Biochemist: The starting design is an 85-residue minibinder against MobC, a bacterial plasmid mobilization relaxosome protein.

Target: MVERSKYIHIRVTPEEVDRIKERMEEAGIRSMTAYLLRMALNGFVIVMDLSDLKEILRLLQISGNNLNQYAKRANETGSIYREDIEELKNNQKEILQEMRKMLDKLTAIM

Starting binder: DDEDELIKAAKFLIKQLKKYIKAVEKSKNGAGIKVAARNIKLAKLVLDLYKFIFEGPEAVEDKLSVEELIEAVKELLEEIEEDEE

Structure prediction before any mutation:
Amino acid sequence: MVERSKYIHIRVTPEEVDRIKERMEEAGIRSMTAYLLRMALNGFVIVMDLSDLKEILRLLQISGNNLNQYAKRANETGSIYREDIEELKNNQKEILQEMRKMLDKLTAIM
Amino acid sequence: DDEDELIKAAKFLIKQLKKYIKAVEKSKNGAGIKVAARNIKLAKLVLDLYKFIFEGPEAVEDKLSVEELIEAVKELLEEIEEDEE
């Protein structure tokens, strides 16, 4: 048996404690540590495919970098470029499509 | 940590968006104004997704259901399609 030698500290409301205890009772689990570890290790977040989240993160970083470049160009030239608007629109579409793919997967798990 | 990186990316996007909005408003470019407003909505959706994924079901006590997030994504995609007329 592996010893538990670390602590995790979280702040919860009284209502949250009550809800956790209700779910423990329904599951037949008396140890809060055992319950929280089971939910954290086997729960919603653990079964999610993180590749979609990483793709969203990548696309957001690209969008921010591009916006920085578009703002610089606009300030230096005094003009807003149609090509920049189209690139931003395409980036928005890519992010939204990845979010939809991830959300569709989440509905399948729930 | 992936959740911290997502929040950082959303804040970075908003910061850069504020710079671009100033330029777009000076030029009175209608297409640029519309695209920038959509980016604000997108940044807010990313933060809502963060709350749903990493703060757990109790943190979504309001209206952050998966179905509501899907509908919001559909609405923004429809806006993009309408711009492409």

How does it sit?

Structural biologist: Its three helices lie against two target helices. The first follows the target from Leu53 toward Ile80, the second meets target Leu60, Gln92 and Met99, and the third runs from target Gln92 to Met110. All structures and outcomes here are computed predictions, untested by experiment. Each mutant is compared with the template, the best design so far.

Biochemist: What about Leu42Trp, Phe52Trp and Leu77Tyr together?

Structural biologist: Leu42 rests on target Gln92, Ile95 and Leu96, Phe52 on target Phe44, Leu106 and Met110, and Leu77 on target Lys93 and Leu96. The mutant is expected to be a far weaker binder. No reliable pose emerges, perhaps because three larger side chains overcrowd the interface.

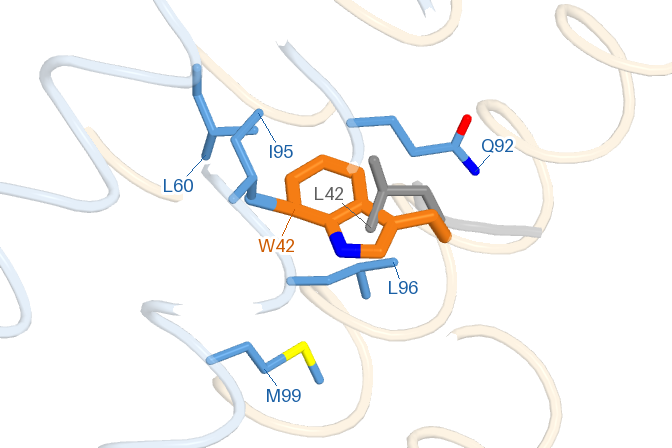
Leu42Trp near target Gln92, Ile95 and Leu96, with the old side chain gray, the new one orange and target residues blue. Here and below, any dashes link polar atoms that lie close in one sampled model; a bond that most other predictions lack is treated as absent in the text.

Biochemist: And Glu84Gln?

Structural biologist: Glu84 grazes target Lys89 and Lys93. Predicted binding is about the same. Glutamine brushes those residues and target Asn90, so the charge seems to matter little here.

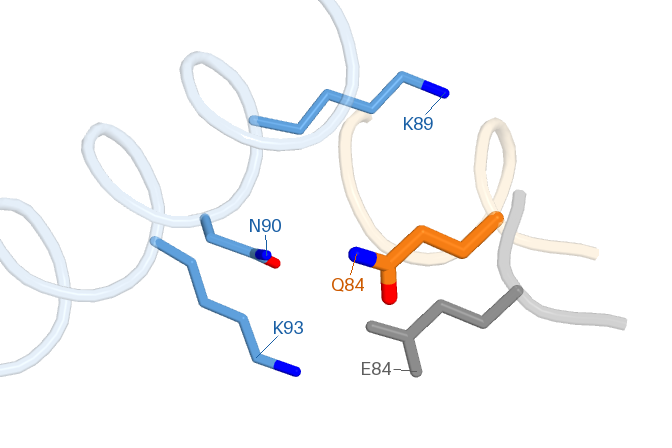
Glu84Gln beside target Lys89, Asn90 and Lys93.

Biochemist: What does Asn39His do?

Structural biologist: Asn39, in the second helix, hydrogen-bonds to target Gln92. This mutant is expected to be a stronger binder and becomes the template. Histidine keeps that bond, adds one to target Ser63 and contacts target Leu88. Its ring, with two nitrogens, probably helps by bridging the two target helices.

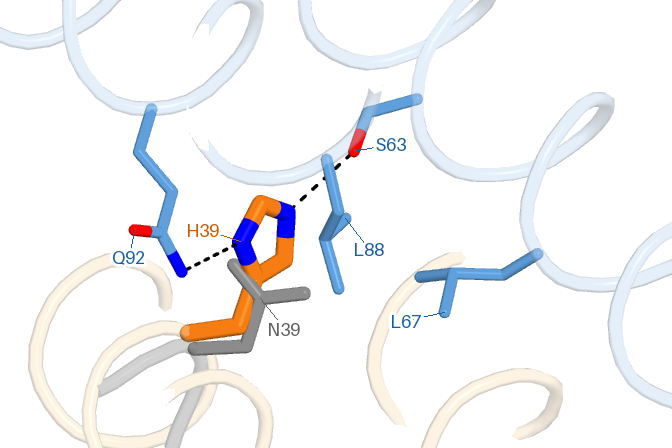
Asn39His among target Ser63, Leu88 and Gln92.

Biochemist: Suppose Val24Ala and Leu42Ile accompany the reversal His39Asn?

Structural biologist: Val24 touches target Ile80, Leu42 lies against target Gln92, Ile95 and Leu96, and His39 forms the bridge. Little change in binding is expected. Ala24 and Ile42 keep those partners, while Asn39 retains only target Gln92. Another substitution may offset the lost bridge.

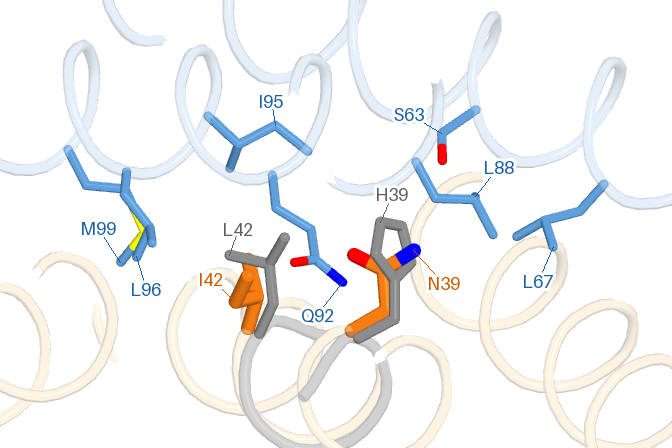
His39Asn and Leu42Ile with target Ser63, Gln92, Ile95 and Leu96.

Biochemist: And Val24Ala and His39Asn with Lys74Glu?

Structural biologist: Val24 and His39 sit as before, and Lys74 skims target Arg100. A weaker binder is expected. Glu74 forms a salt bridge with that arginine, but Asn39 makes neither of histidine's hydrogen bonds. Comparison with the previous mutant suggests that Ile42 provides the compensation there.

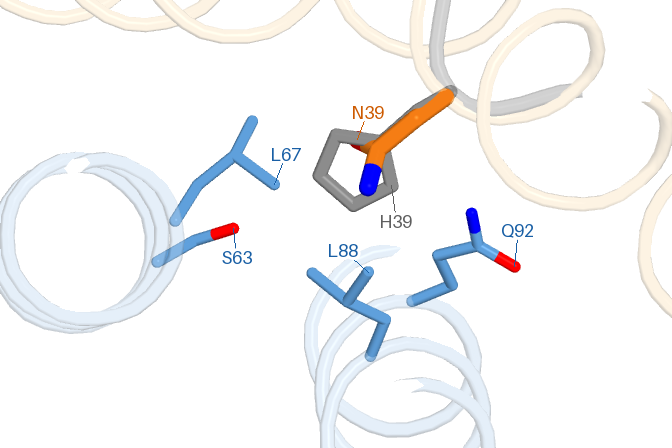
His39Asn near target Ser63, Leu88 and Gln92.

Biochemist: How about Leu6Lys, His39Ser and Lys74His?

Structural biologist: Leu6 covers target Ile56 and Leu57, His39 links target Ser63 and Gln92, and Lys74 lies near target Arg100. Predicted binding is far weaker, with no dependable pose. Lysine plausibly suits that hydrophobic patch poorly, and serine may be too short to bridge.

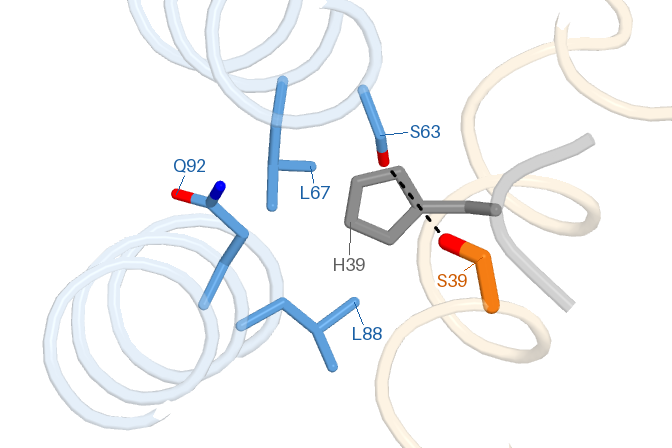
His39Ser with target Ser63, Leu88 and Gln92.

Biochemist: What happens with Ser27Ala, Phe54Tyr and Ile70Arg?

Structural biologist: Ser27 hardly reaches target Ile80, Phe54 meets target Leu53, and Ile70 leans on target Arg100 and Leu103. This is expected to be a much weaker binder. The pose changes: Ala27 makes a backbone hydrogen bond to target Tyr70, Tyr54 meets target Ile46, and Arg70 has no stable partner. Repulsion from target Arg100 could contribute.

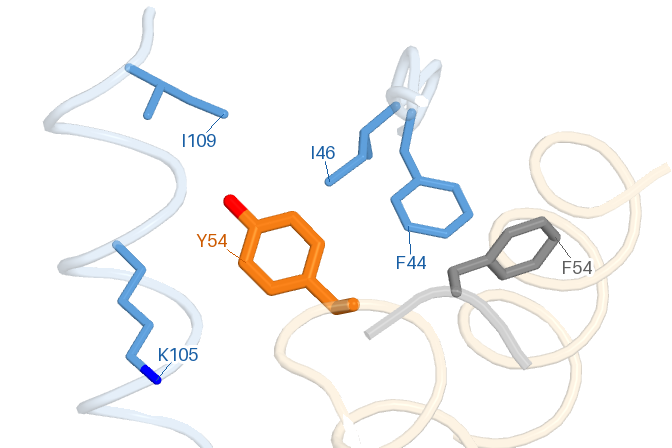
Phe54Tyr near target Phe44 and Ile46, with the old binder laid onto the new pose.

Biochemist: And Glu5Leu, Gln16Met and Val35Phe?

Structural biologist: Glu5 contacts target Leu57, Gln16 target Gly64, Leu67 and Asn68, and Val35 target Ile85, Leu88 and Lys89. The prediction is a far weaker binder. Without a trustworthy pose, contacts cannot say which substitution is responsible.

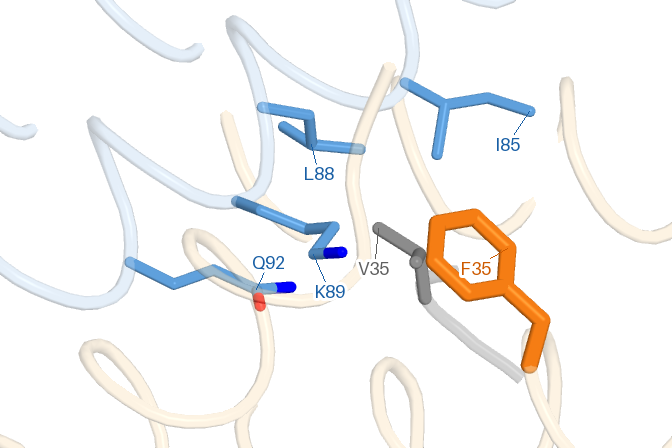
Val35Phe near target Ile85, Leu88 and Lys89, with the mutant laid onto the template's pose.

Biochemist: What of Asn29His?

Structural biologist: Asn29, in a binder loop, touches target Ile80. Expected binding is essentially unchanged. Histidine keeps that contact and apparently adds little.

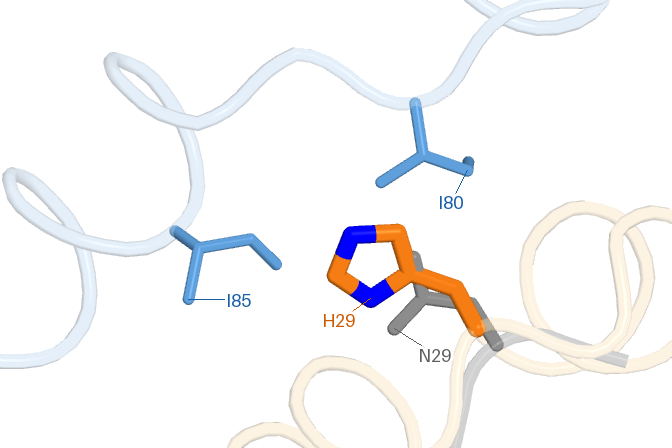
Asn29His beside target Ile80 and Ile85.

Biochemist: How do Leu17Ala, Leu42Ile and Lys74Glu fare?

Structural biologist: Leu17 contacts target Leu67, Leu42 target Gln92, Ile95 and Leu96, and Lys74 just reaches target Arg100. A stronger binder is expected, and all three join His39 in the template. Ile42 keeps leucine's partners and Glu74 pairs with target Arg100. Ala17 largely releases target Leu67, while binder Lys19 and Ala23 reach target Ala71, and Lys19 hydrogen-bonds to target Asn68. The smaller alanine may let the first helix settle, and opposite charges may help, but no substitution earns the credit alone.

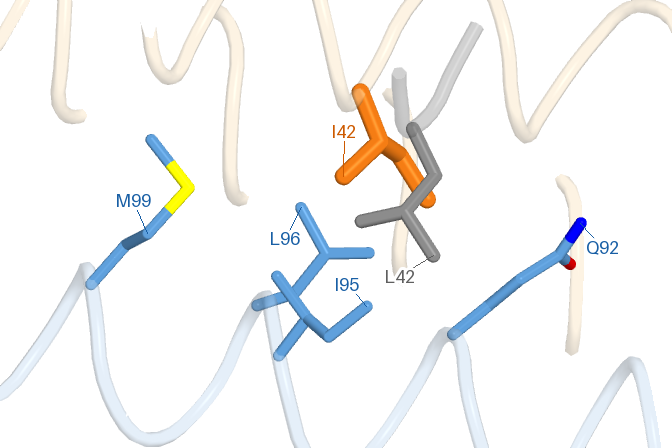
Leu42Ile against target Gln92, Ile95, Leu96 and Met99.

Biochemist: What about Phe54Trp?

Structural biologist: Phe54 sits on target Leu53. The mutant is predicted to bind comparably. Tryptophan keeps that contact and adds target Val45, suggesting room for a larger ring without much benefit.

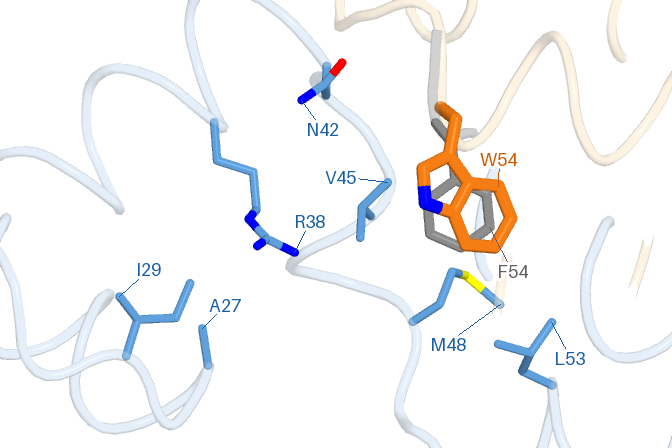
Phe54Trp near target Val45, Met48 and Leu53.

Biochemist: And Ala23Trp?

Structural biologist: Ala23, in the first helix, touches target Ala71. No appreciable change in binding is expected. Tryptophan lies on target Ala74 and Asn75 instead, perhaps an even trade.

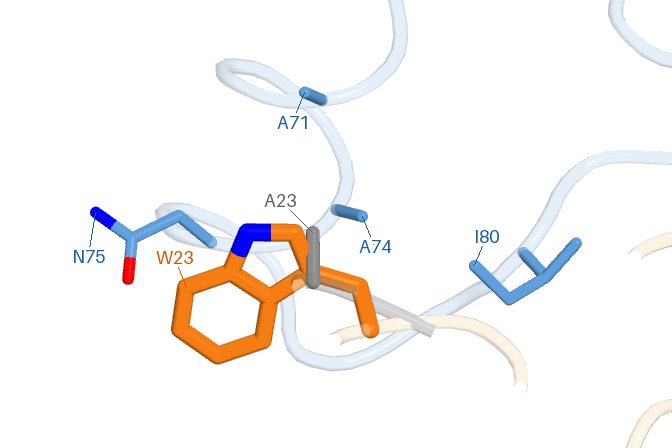
Ala23Trp with target Ala71, Ala74 and Asn75.

Biochemist: What does Val35Phe do alone?

Structural biologist: Val35 nestles against target Leu88 and Lys89, with a backbone hydrogen bond to target Gln92. This one is expected to be a weaker binder. Phenylalanine keeps the bond but exchanges target Leu88 for Ile85, and binder His39 loses its bond to target Ser63. The bulky ring probably disturbs the neighboring fit.

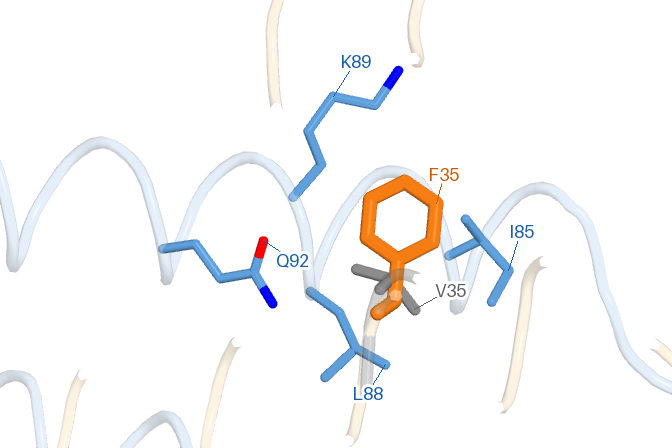
Val35Phe among target Ile85, Leu88, Lys89 and Gln92.

Biochemist: And Ile80Asn, in the binder's third helix?

Structural biologist: That isoleucine lies along target Gln92 and Lys93. Predicted binding holds steady. Asparagine hydrogen-bonds to target Gln92 and the backbone of target Lys89, so polar contacts may replace the lost packing.

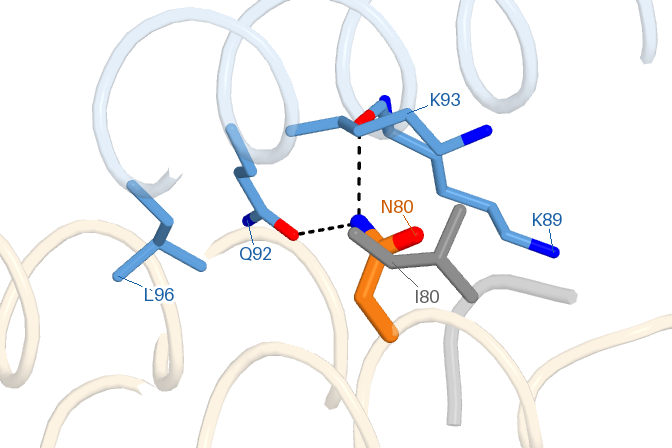
Binder Ile80Asn beside target Lys89, Gln92 and Lys93.

Biochemist: How does Gln16Asp compare?

Structural biologist: Gln16 rests on target Gly64 and Leu67. A binder of similar strength is expected. Aspartate retains both contacts, which may explain why a shorter, charged side chain is tolerated.

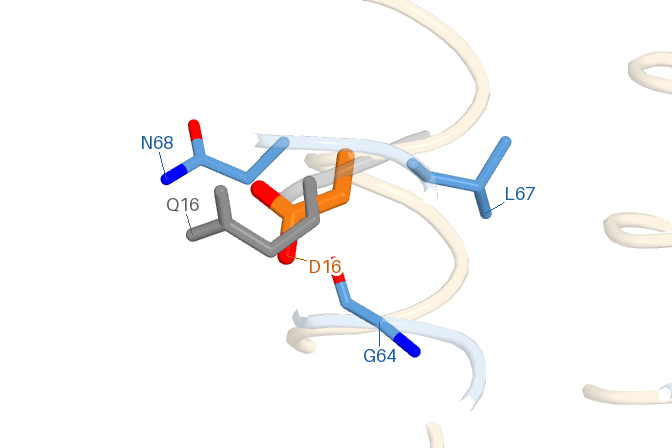
Gln16Asp near target Gly64, Leu67 and Asn68.

Biochemist: What about Leu6Lys, Val46Leu and Glu84Leu?

Structural biologist: Leu6 contacts target Ile56 and Leu57, Val46 fits against target Ile56, Leu60 and Met99, and Glu84 now pairs with target Lys93. Much weaker binding is expected, and the pose is uncertain. Both mutants containing Leu6Lys fare badly, which casts suspicion on that charge, though neither isolates it.

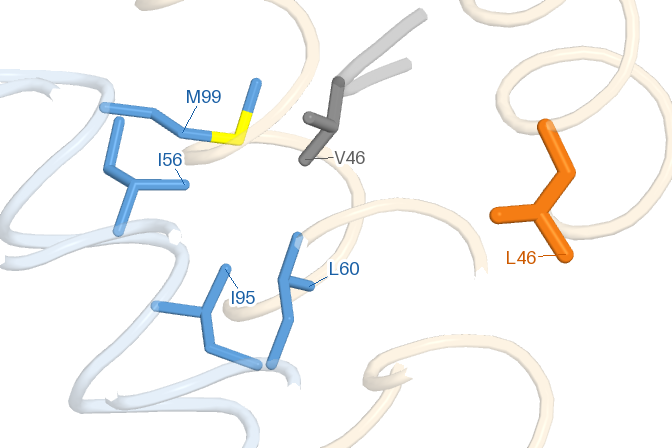
Val46Leu near target Ile56, Leu60 and Met99, with the mutant laid onto the template's pose.

Biochemist: And Asp83Ile?

Structural biologist: Asp83 only brushes target Lys89. Computed binding stays about level. Isoleucine finds no lasting partner. The bond from binder His39 to target Ser63 also disappears, so that bond alone cannot explain the outcomes.

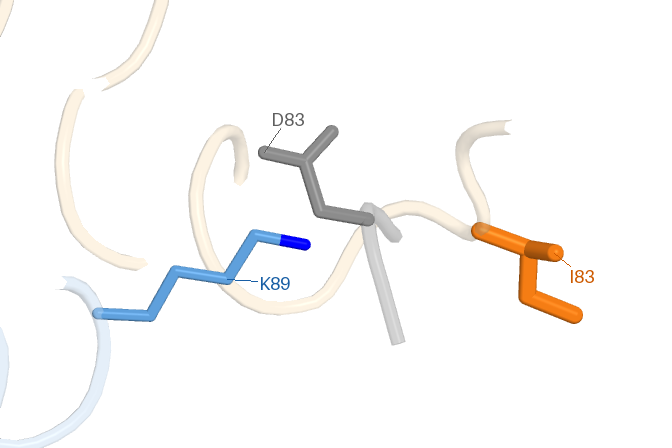
Asp83Ile beside target Lys89.

Biochemist: What happens with Asp1Glu, Val24Arg and Phe54Asn?

Structural biologist: Asp1 has no consistent target contact, Val24 touches target Ile80, and Phe54 covers target Leu53. The mutant is expected to be a weaker binder. Glu1 stays free and Arg24 keeps valine's partner, but Asn54 disengages and the first helix loses some packing on target Ala71 and Leu88. Reduced hydrophobic contact is a plausible cause.

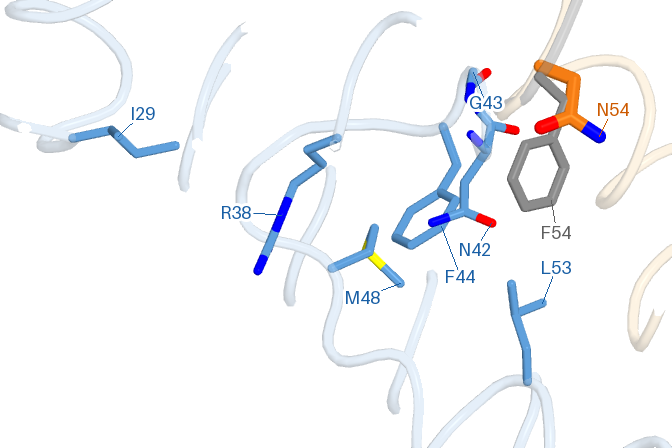
Phe54Asn near target Phe44, Met48 and Leu53.

Biochemist: Which design comes out best?

Structural biologist: The template carrying Leu17Ala, Asn39His, Leu42Ile and Lys74Glu, which is expected to be a far stronger binder than the start.

Its sequence: DDEDELIKAAKFLIKQAKKYIKAVEKSKNGAGIKVAARHIKIAKLVLDLYKFIFEGPEAVEDKLSVEELIEAVEELLEEIEEDEE

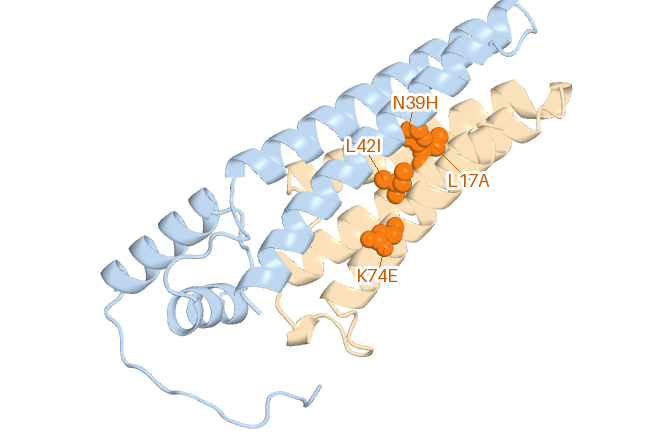
The final complex, with the target pale blue, the binder pale orange and side chains that differ from the start as orange spheres.

Biochemist: So what does this target want from a binder?

Structural biologist: The predictions favor hydrophobic coverage around a polar bridge. Binder Leu6, Val46, Leu49 and Ile70 cover a nonpolar surface that includes target Ile56, Leu60, Met99 and Leu103, while binder Tyr20 lies on target Leu67 and Tyr70. Histidine at binder position 39, between target Ser63 and Gln92, has the clearest individual support. Binder Ala17, Ile42 and Glu74 are favored as a set, supplying a small side chain, a branched hydrophobic one and an acid facing target Arg100. Binder position 54 accepts phenylalanine or tryptophan, and positions 16, 23, 29, 80, 83 and 84 tolerate the single substitutions tried.

At binder position 35, the predictions favor compact valine over phenylalanine. Less certainly, since these substitutions come in combinations, they argue against positive charge at binder positions 6 and 70, tryptophan at 42 and a small polar side chain at 54.